Q: How does a small helical protein grip a surface where oily side chains lie among charged ones, covering the first kind without cutting the second off from water? That is the problem on TOM20, a mitochondrial import receptor subunit, here from Pezizomycotina.

The target sequence is: MERAVKEEAEAQGAMQREVIKKVVQQAKDEGFPTDLEDKESYFMSQVAQGEALTGEDPIEAALCFYKALKVYPQPKDLISIYDKTVPKEVLEILAEMVALDAGLKLGTFTGEGAPAESHGVE

The starting minibinder, 79 residues long, is: SSMKEVLKELKELIKELKKKAKGNPELQEKLDEAESKIDDFEKNISDNDDDEDTLKVFRKYIFPILMIIAQVIWALLKQ

Folding the sequences together gives this model.
């Protein structure tokens, strides 16, 4: 019985990872605002929606916080605040979303800089 | 404990933003409002068990403070 429970949990985890990959890719395909005022409105809307969803749908809440992070001018500061304040269930999913986005890792890690080529890999 | 780290981080961010908003009284007023909410947060939750009420603390205190801070950051980018 312990083994069957473990196998089901691993299958659910794998399925969740695939959903996470799908919704992150869909968000990237839809794109993010580039105009400064549109970024601000988008950010405020996504953080508010993420807050409202946190007790309801952890994947959708995490996606909203991820989308807000994509347009925030200082992602390192926001990640630090998220890390300390977002409930753990949502935070773990959000961390997976950030890991799938090389642009966020490089941007937050380097802090600042010209948009130079990162890798030759696609 | 974790809430005390958030409070410290928010206070430091507001201090930095007040420097950047020097000469802008409208933004200074917003930052004063954020400080007042931080004081309310600190007064009402000191040394509480953070893990059990994380969602309520986030919704009631942290989220409103973050929204004001974000408004200031976006305004500074536009000036």

A: Every statement about binding here rests on a prediction, with structures and outcomes alike computed rather than measured. The binder starts with its third helix lying across target residues that include F43, M44, V47 and I81, while its first helix meets the target's S80, K84 and T85. Each candidate is made from the current lead, the best design so far, and compared with it.

Q: Does the S2M variant of the binder still hold onto the target as well as before?

A: Yes, about as well, the prediction says. S2, in the first helix, has no steady contact with the target, and methionine only grazes the target's K84. The starting design remains the current lead.

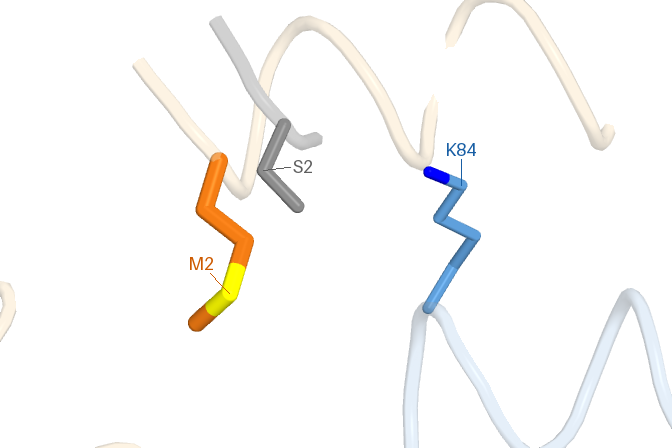
S2M is shown near target K84, with the old side chain gray, the new one orange and target residues blue. Each close-up shows one of several predicted models, with close polar atoms joined by dashes; the text goes by what most predictions agree on, which may be fewer bonds.

Q: In which direction does E5A shift affinity?

A: In neither; predicted affinity is about unchanged. The binder's E5, also in the first helix, rests against the target's K84. Alanine gives up that contact, which suggests it contributes little. The replacement is not kept.

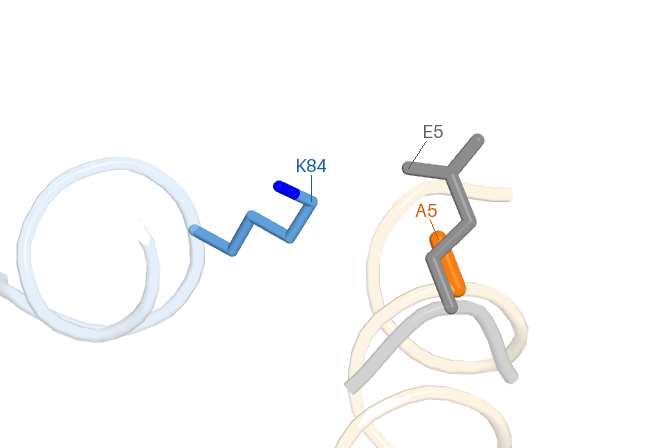
E5A is shown with target K84.

Q: Is A70W expected to enhance or reduce affinity?

A: It is expected to reduce it. A70, in the binder's third helix, sits against the target's F43 and M44. Tryptophan instead meets target L36, K39, E40, Y72 and P73 and hydrogen-bonds to the backbone of V71. The binder shifts, gaining some contacts and losing others, including that of its I62 with target T85. The double ring may not fit the original arrangement, and alanine stays.

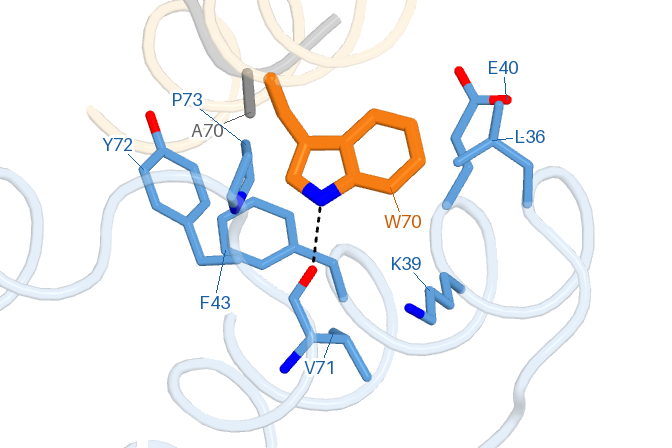
A70W is shown with target L36, K39, E40, F43, V71, Y72 and P73.

Q: Can you tell me whether W74F improves affinity?

A: Yes, predicted affinity improves. In the third helix, W74 touches the target's L36, K39, E40, F43, V71 and P73, and phenylalanine keeps all but L36 and V71. Meanwhile the binder's I73 reaches target P73, and its L66 moves from target I81 to L78. The smaller ring perhaps lets the helix settle more comfortably. This candidate becomes the current lead.

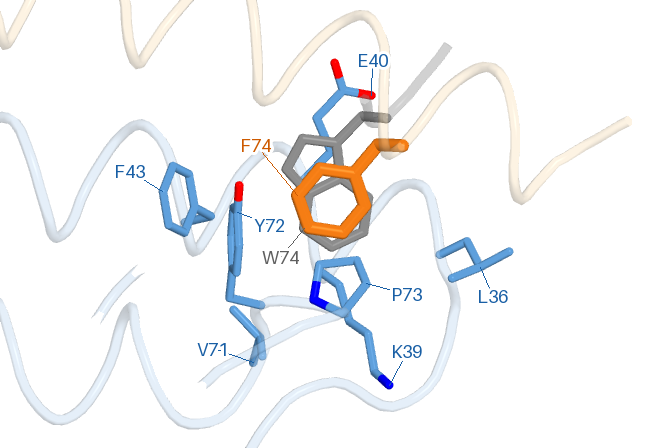
W74F is shown with target L36, K39, E40, F43, V71, Y72 and P73.

Q: With V6K, does the binder hold on as well as before?

A: No, it is predicted to hold on far less well. V6, in the first helix, lies against the target's K84 and T85, while lysine retains only K84. Among other changes, the binder's E9 loses its hydrogen bond to target S80. Putting a positive charge beside a target lysine is a plausible cause, and valine is retained.

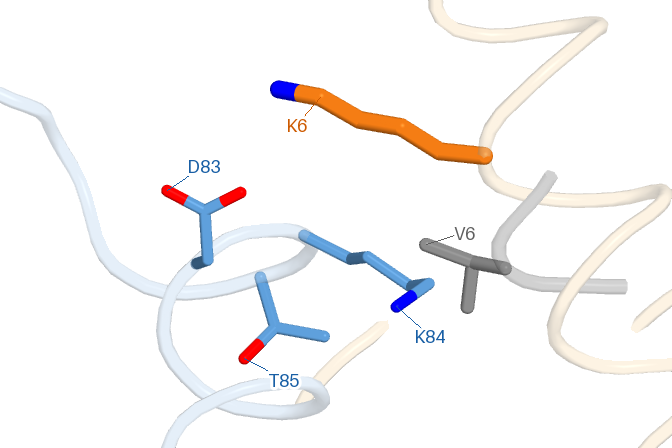
V6K is shown with target D83, K84 and T85.

Q: Which way does F74P move affinity?

A: Downward; predicted affinity drops steeply. The binder's F74 covers target K39, E40, F43 and P73, but with proline the binder cannot be placed reliably, so there are no new contacts to interpret. Proline removes the aromatic ring and lacks the backbone hydrogen that a helix uses for bonding, and either could matter. F74 stays.

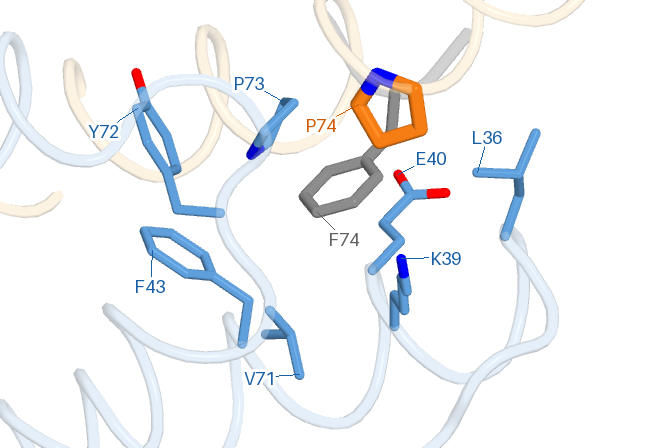
F74P is shown with target residues including K39, E40, F43 and P73.

Q: Should A70P be affinity-enhancing or affinity-reducing?

A: It is expected to be strongly reducing. Where alanine touches the target's F43 and M44, proline touches F43 and Y72. The binder's L66 also loses target L78, and its M67 loses target V47. Proline probably distorts the helix that carries most of the interface, and this candidate is set aside.

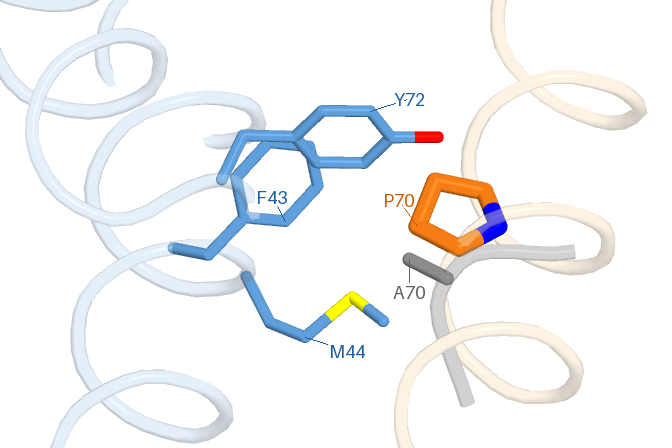
A70P is shown with target F43, M44 and Y72.

Q: Does L77R improve the binder's affinity?

A: No, computed affinity drops. L77, near the end of the third helix, leans on the target's L36 and P73. Arginine touches the same pair, so the contacts alone do not explain the loss. A charged group may simply suit these nonpolar partners less well. Leucine is kept.

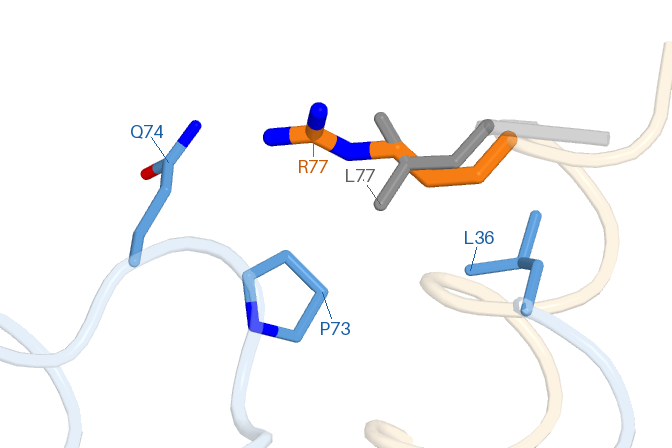
L77R is shown with target L36, P73 and Q74.

Q: Does the A70I variant keep its hold on the target?

A: No, its modelled hold is much weaker. Isoleucine meets the target's F43 and M44 just as alanine does, but the binder's L66, M67 and I73 lose target L78, V47 and P73 respectively, with L66 moving to target I81. Isoleucine branches right beside the backbone, and bulk there may push neighboring residues out of place. The current lead stands.

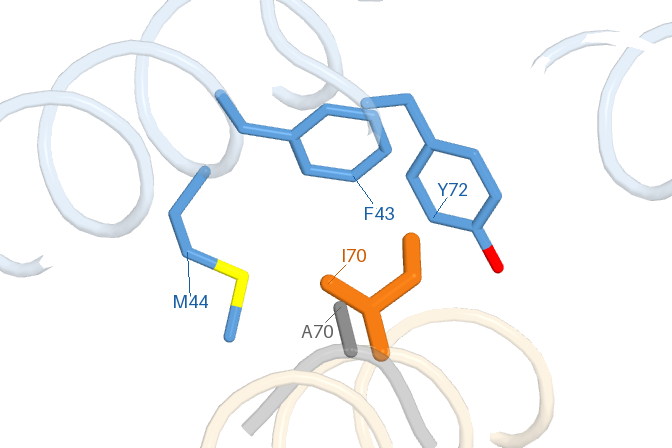
A70I is shown with target F43, M44 and Y72.

Q: What direction do you predict for affinity with E9M?

A: Neither; it is expected to stay about level. In the current lead, E9 of the first helix makes a hydrogen bond to target S80 and a salt bridge with K84. Methionine instead lies against target S80, I81 and K84, and the binder's E5 takes up a salt bridge with that lysine. These gains may offset the lost bonds and some lost contact with target P87. E9 stays.

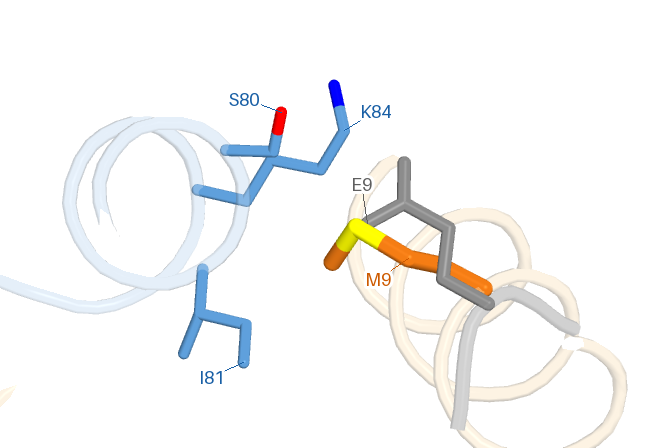
E9M is shown with target S80, I81 and K84.

Q: Would I62Q enhance affinity or reduce it?

A: It is predicted to reduce it greatly. I62, in the third helix, presses against target T85. Glutamine keeps that contact and adds a hydrogen bond to the same residue's backbone, yet the binder's V6, E9 and T54 lose their links to target T85, S80 and P87 respectively. The new bond may not repay the cost of taking an amide out of water. Isoleucine remains.

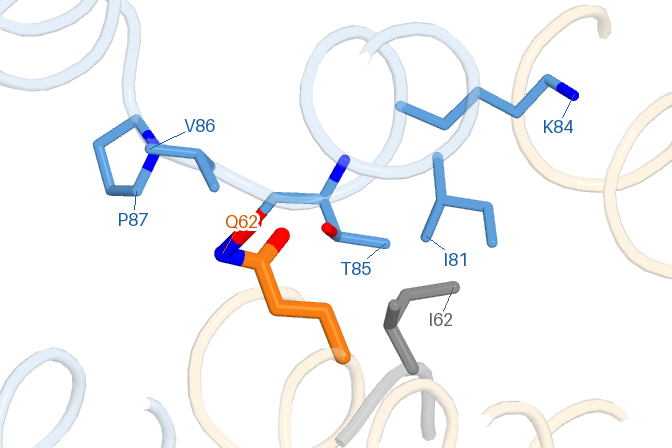
I62Q is shown with target I81, K84, T85, V86 and P87.

Q: Tell me whether E5D improves affinity.

A: No, predicted affinity is steady. Aspartate keeps the negative charge on a shorter side chain and touches target K84 as glutamate does. Together with the alanine result, this suggests a tolerant position. The current lead is unchanged.

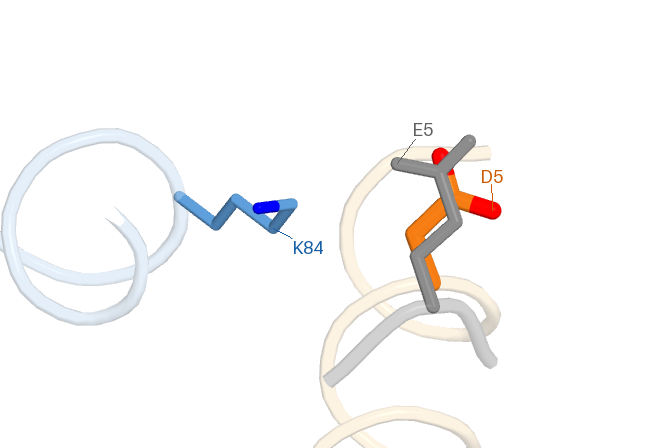
E5D is shown with target K84.

Q: Does the A70F variant hold on as well as the current lead?

A: Yes, and it is predicted to hold even better. Phenylalanine keeps alanine's contacts with target F43 and M44 and extends to Y72, L78 and I81. The binder's L66 gains target I81 and T85, though a few contacts go, including the hydrogen bond from binder E9 to target S80. The ring appears to fill a hydrophobic hollow without tryptophan's width or isoleucine's early branch. The current lead now carries W74F+A70F.

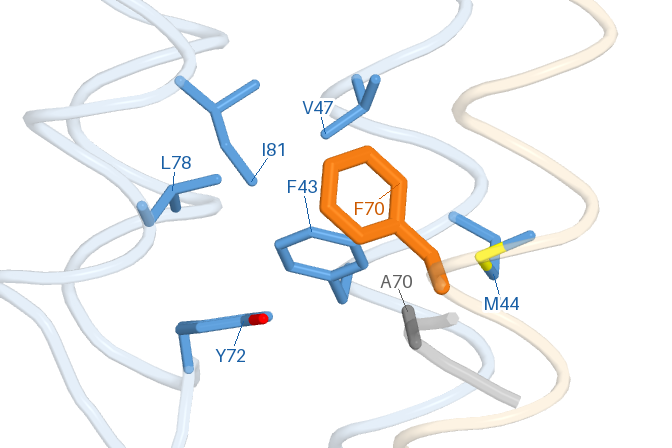
A70F is shown with target F43, M44, V47, Y72, L78 and I81.

Q: Does F70M send affinity up or down?

A: Neither; computed affinity is much the same. Of the ring's target partners, methionine keeps F43 and Y72, exchanging the rest for K39, E40, V71 and P73. The binder shifts, bringing its M3 onto target K84 and T85 while its I62 leaves T85. A flexible nonpolar chain seems to allow a different but comparable fit. F70 is retained.

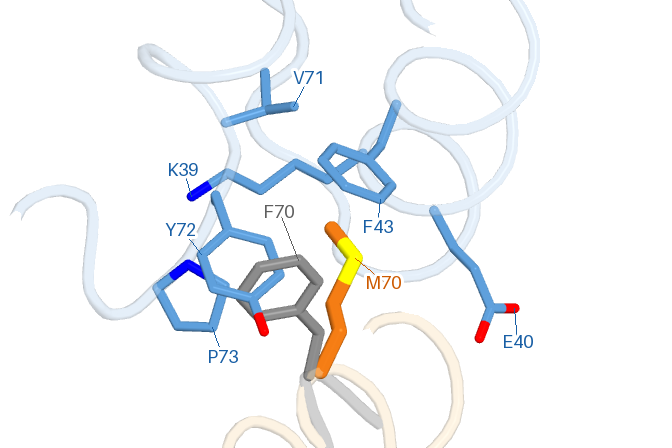
F70M is shown with target K39, E40, F43, V71, Y72 and P73, with the old binder laid onto the new pose.

Q: Is L66I expected to strengthen or weaken binding?

A: It is expected to weaken it. L66, in the third helix, spans the target's I81 and T85, whereas isoleucine reaches only T85. The two side chains are isomers, so shape is the likely reason, with the branch nearer the backbone leaving target I81 uncovered. Leucine stays.

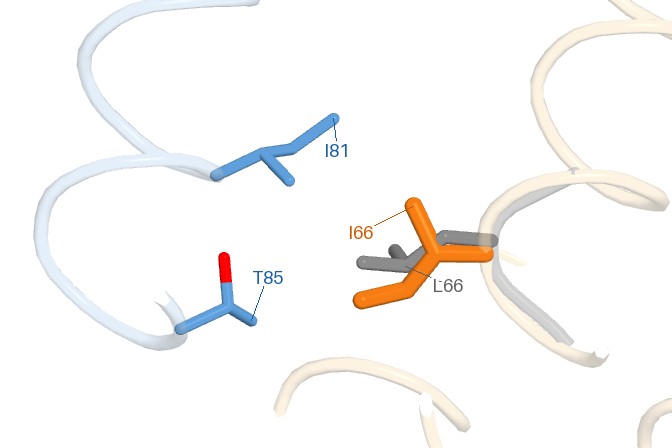
L66I is shown with target I81 and T85.

Q: Can you say whether E16R improves affinity?

A: Modelled affinity is steady. Neither glutamate nor arginine makes a lasting contact with the target from this spot in the first helix, which probably explains why reversing the charge matters so little. The replacement is not carried forward.

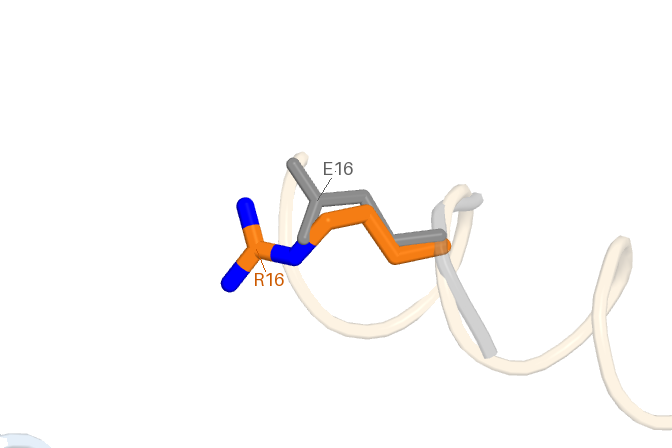
E16R is shown with no target residue close enough to be drawn.

Q: On the current lead, does S2M leave the hold as good as before?

A: Yes, just about as good in the prediction. As in the starting design, serine has no steady partner and methionine merely brushes target K84. Serine stays.

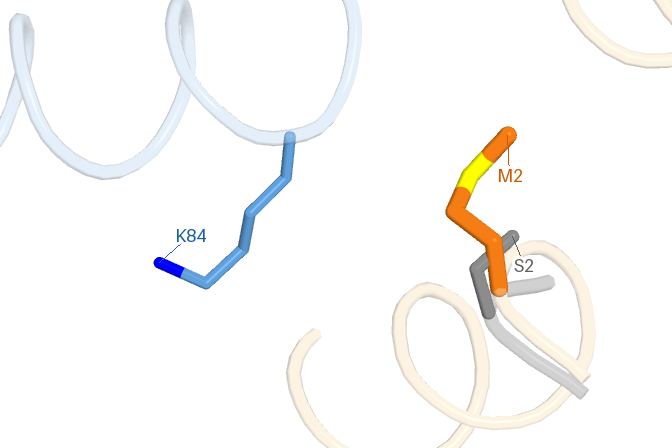
S2M is shown with target K84.

Q: Which design comes out best overall?

A: The one carrying W74F+A70F. It is predicted to bind far better than the start, and its interface is modelled with confidence.

Its sequence is: SSMKEVLKELKELIKELKKKAKGNPELQEKLDEAESKIDDFEKNISDNDDDEDTLKVFRKYIFPILMIIFQVIFALLKQ

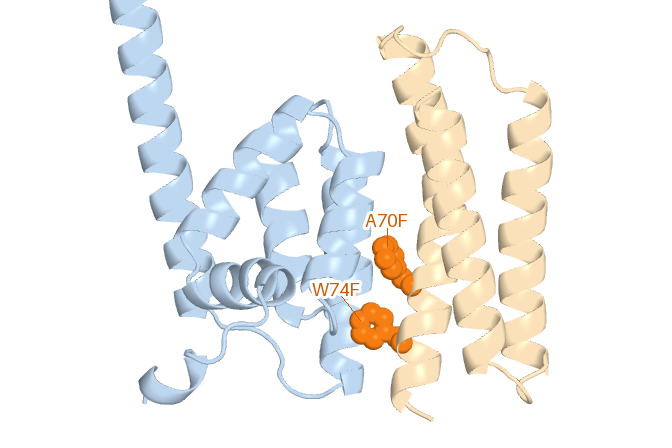
The whole final complex is shown with the target pale blue, the binder pale orange and the changed side chains, F70 and F74, as orange spheres.

Q: What does this target want from a binder?

A: The predictions favor a third helix with a well-fitted nonpolar face. At binder position 70, phenylalanine reaches target F43, M44, Y72, L78 and I81, and methionine does about as well in a shifted pose. At 74, phenylalanine is favored over tryptophan beside target F43 and P73. Around them, the favored binder residues are isoleucine at 62 against target T85, leucine at 66 against I81 and T85, leucine at 77 against L36 and P73, and valine at 6 beside K84. The binder's F63 and M67 add nonpolar contact and its K78 pairs with target E40, although no candidate tests them.

The predictions disfavor proline at 70 or 74, isoleucine at 66 or 70, and tryptophan at 70, which is tried only alongside W74. They also disfavor the charged or polar replacements V6K, I62Q and L77R. Binder positions 2, 5, 9 and 16 tolerate the replacements tried, but offer no predicted gain.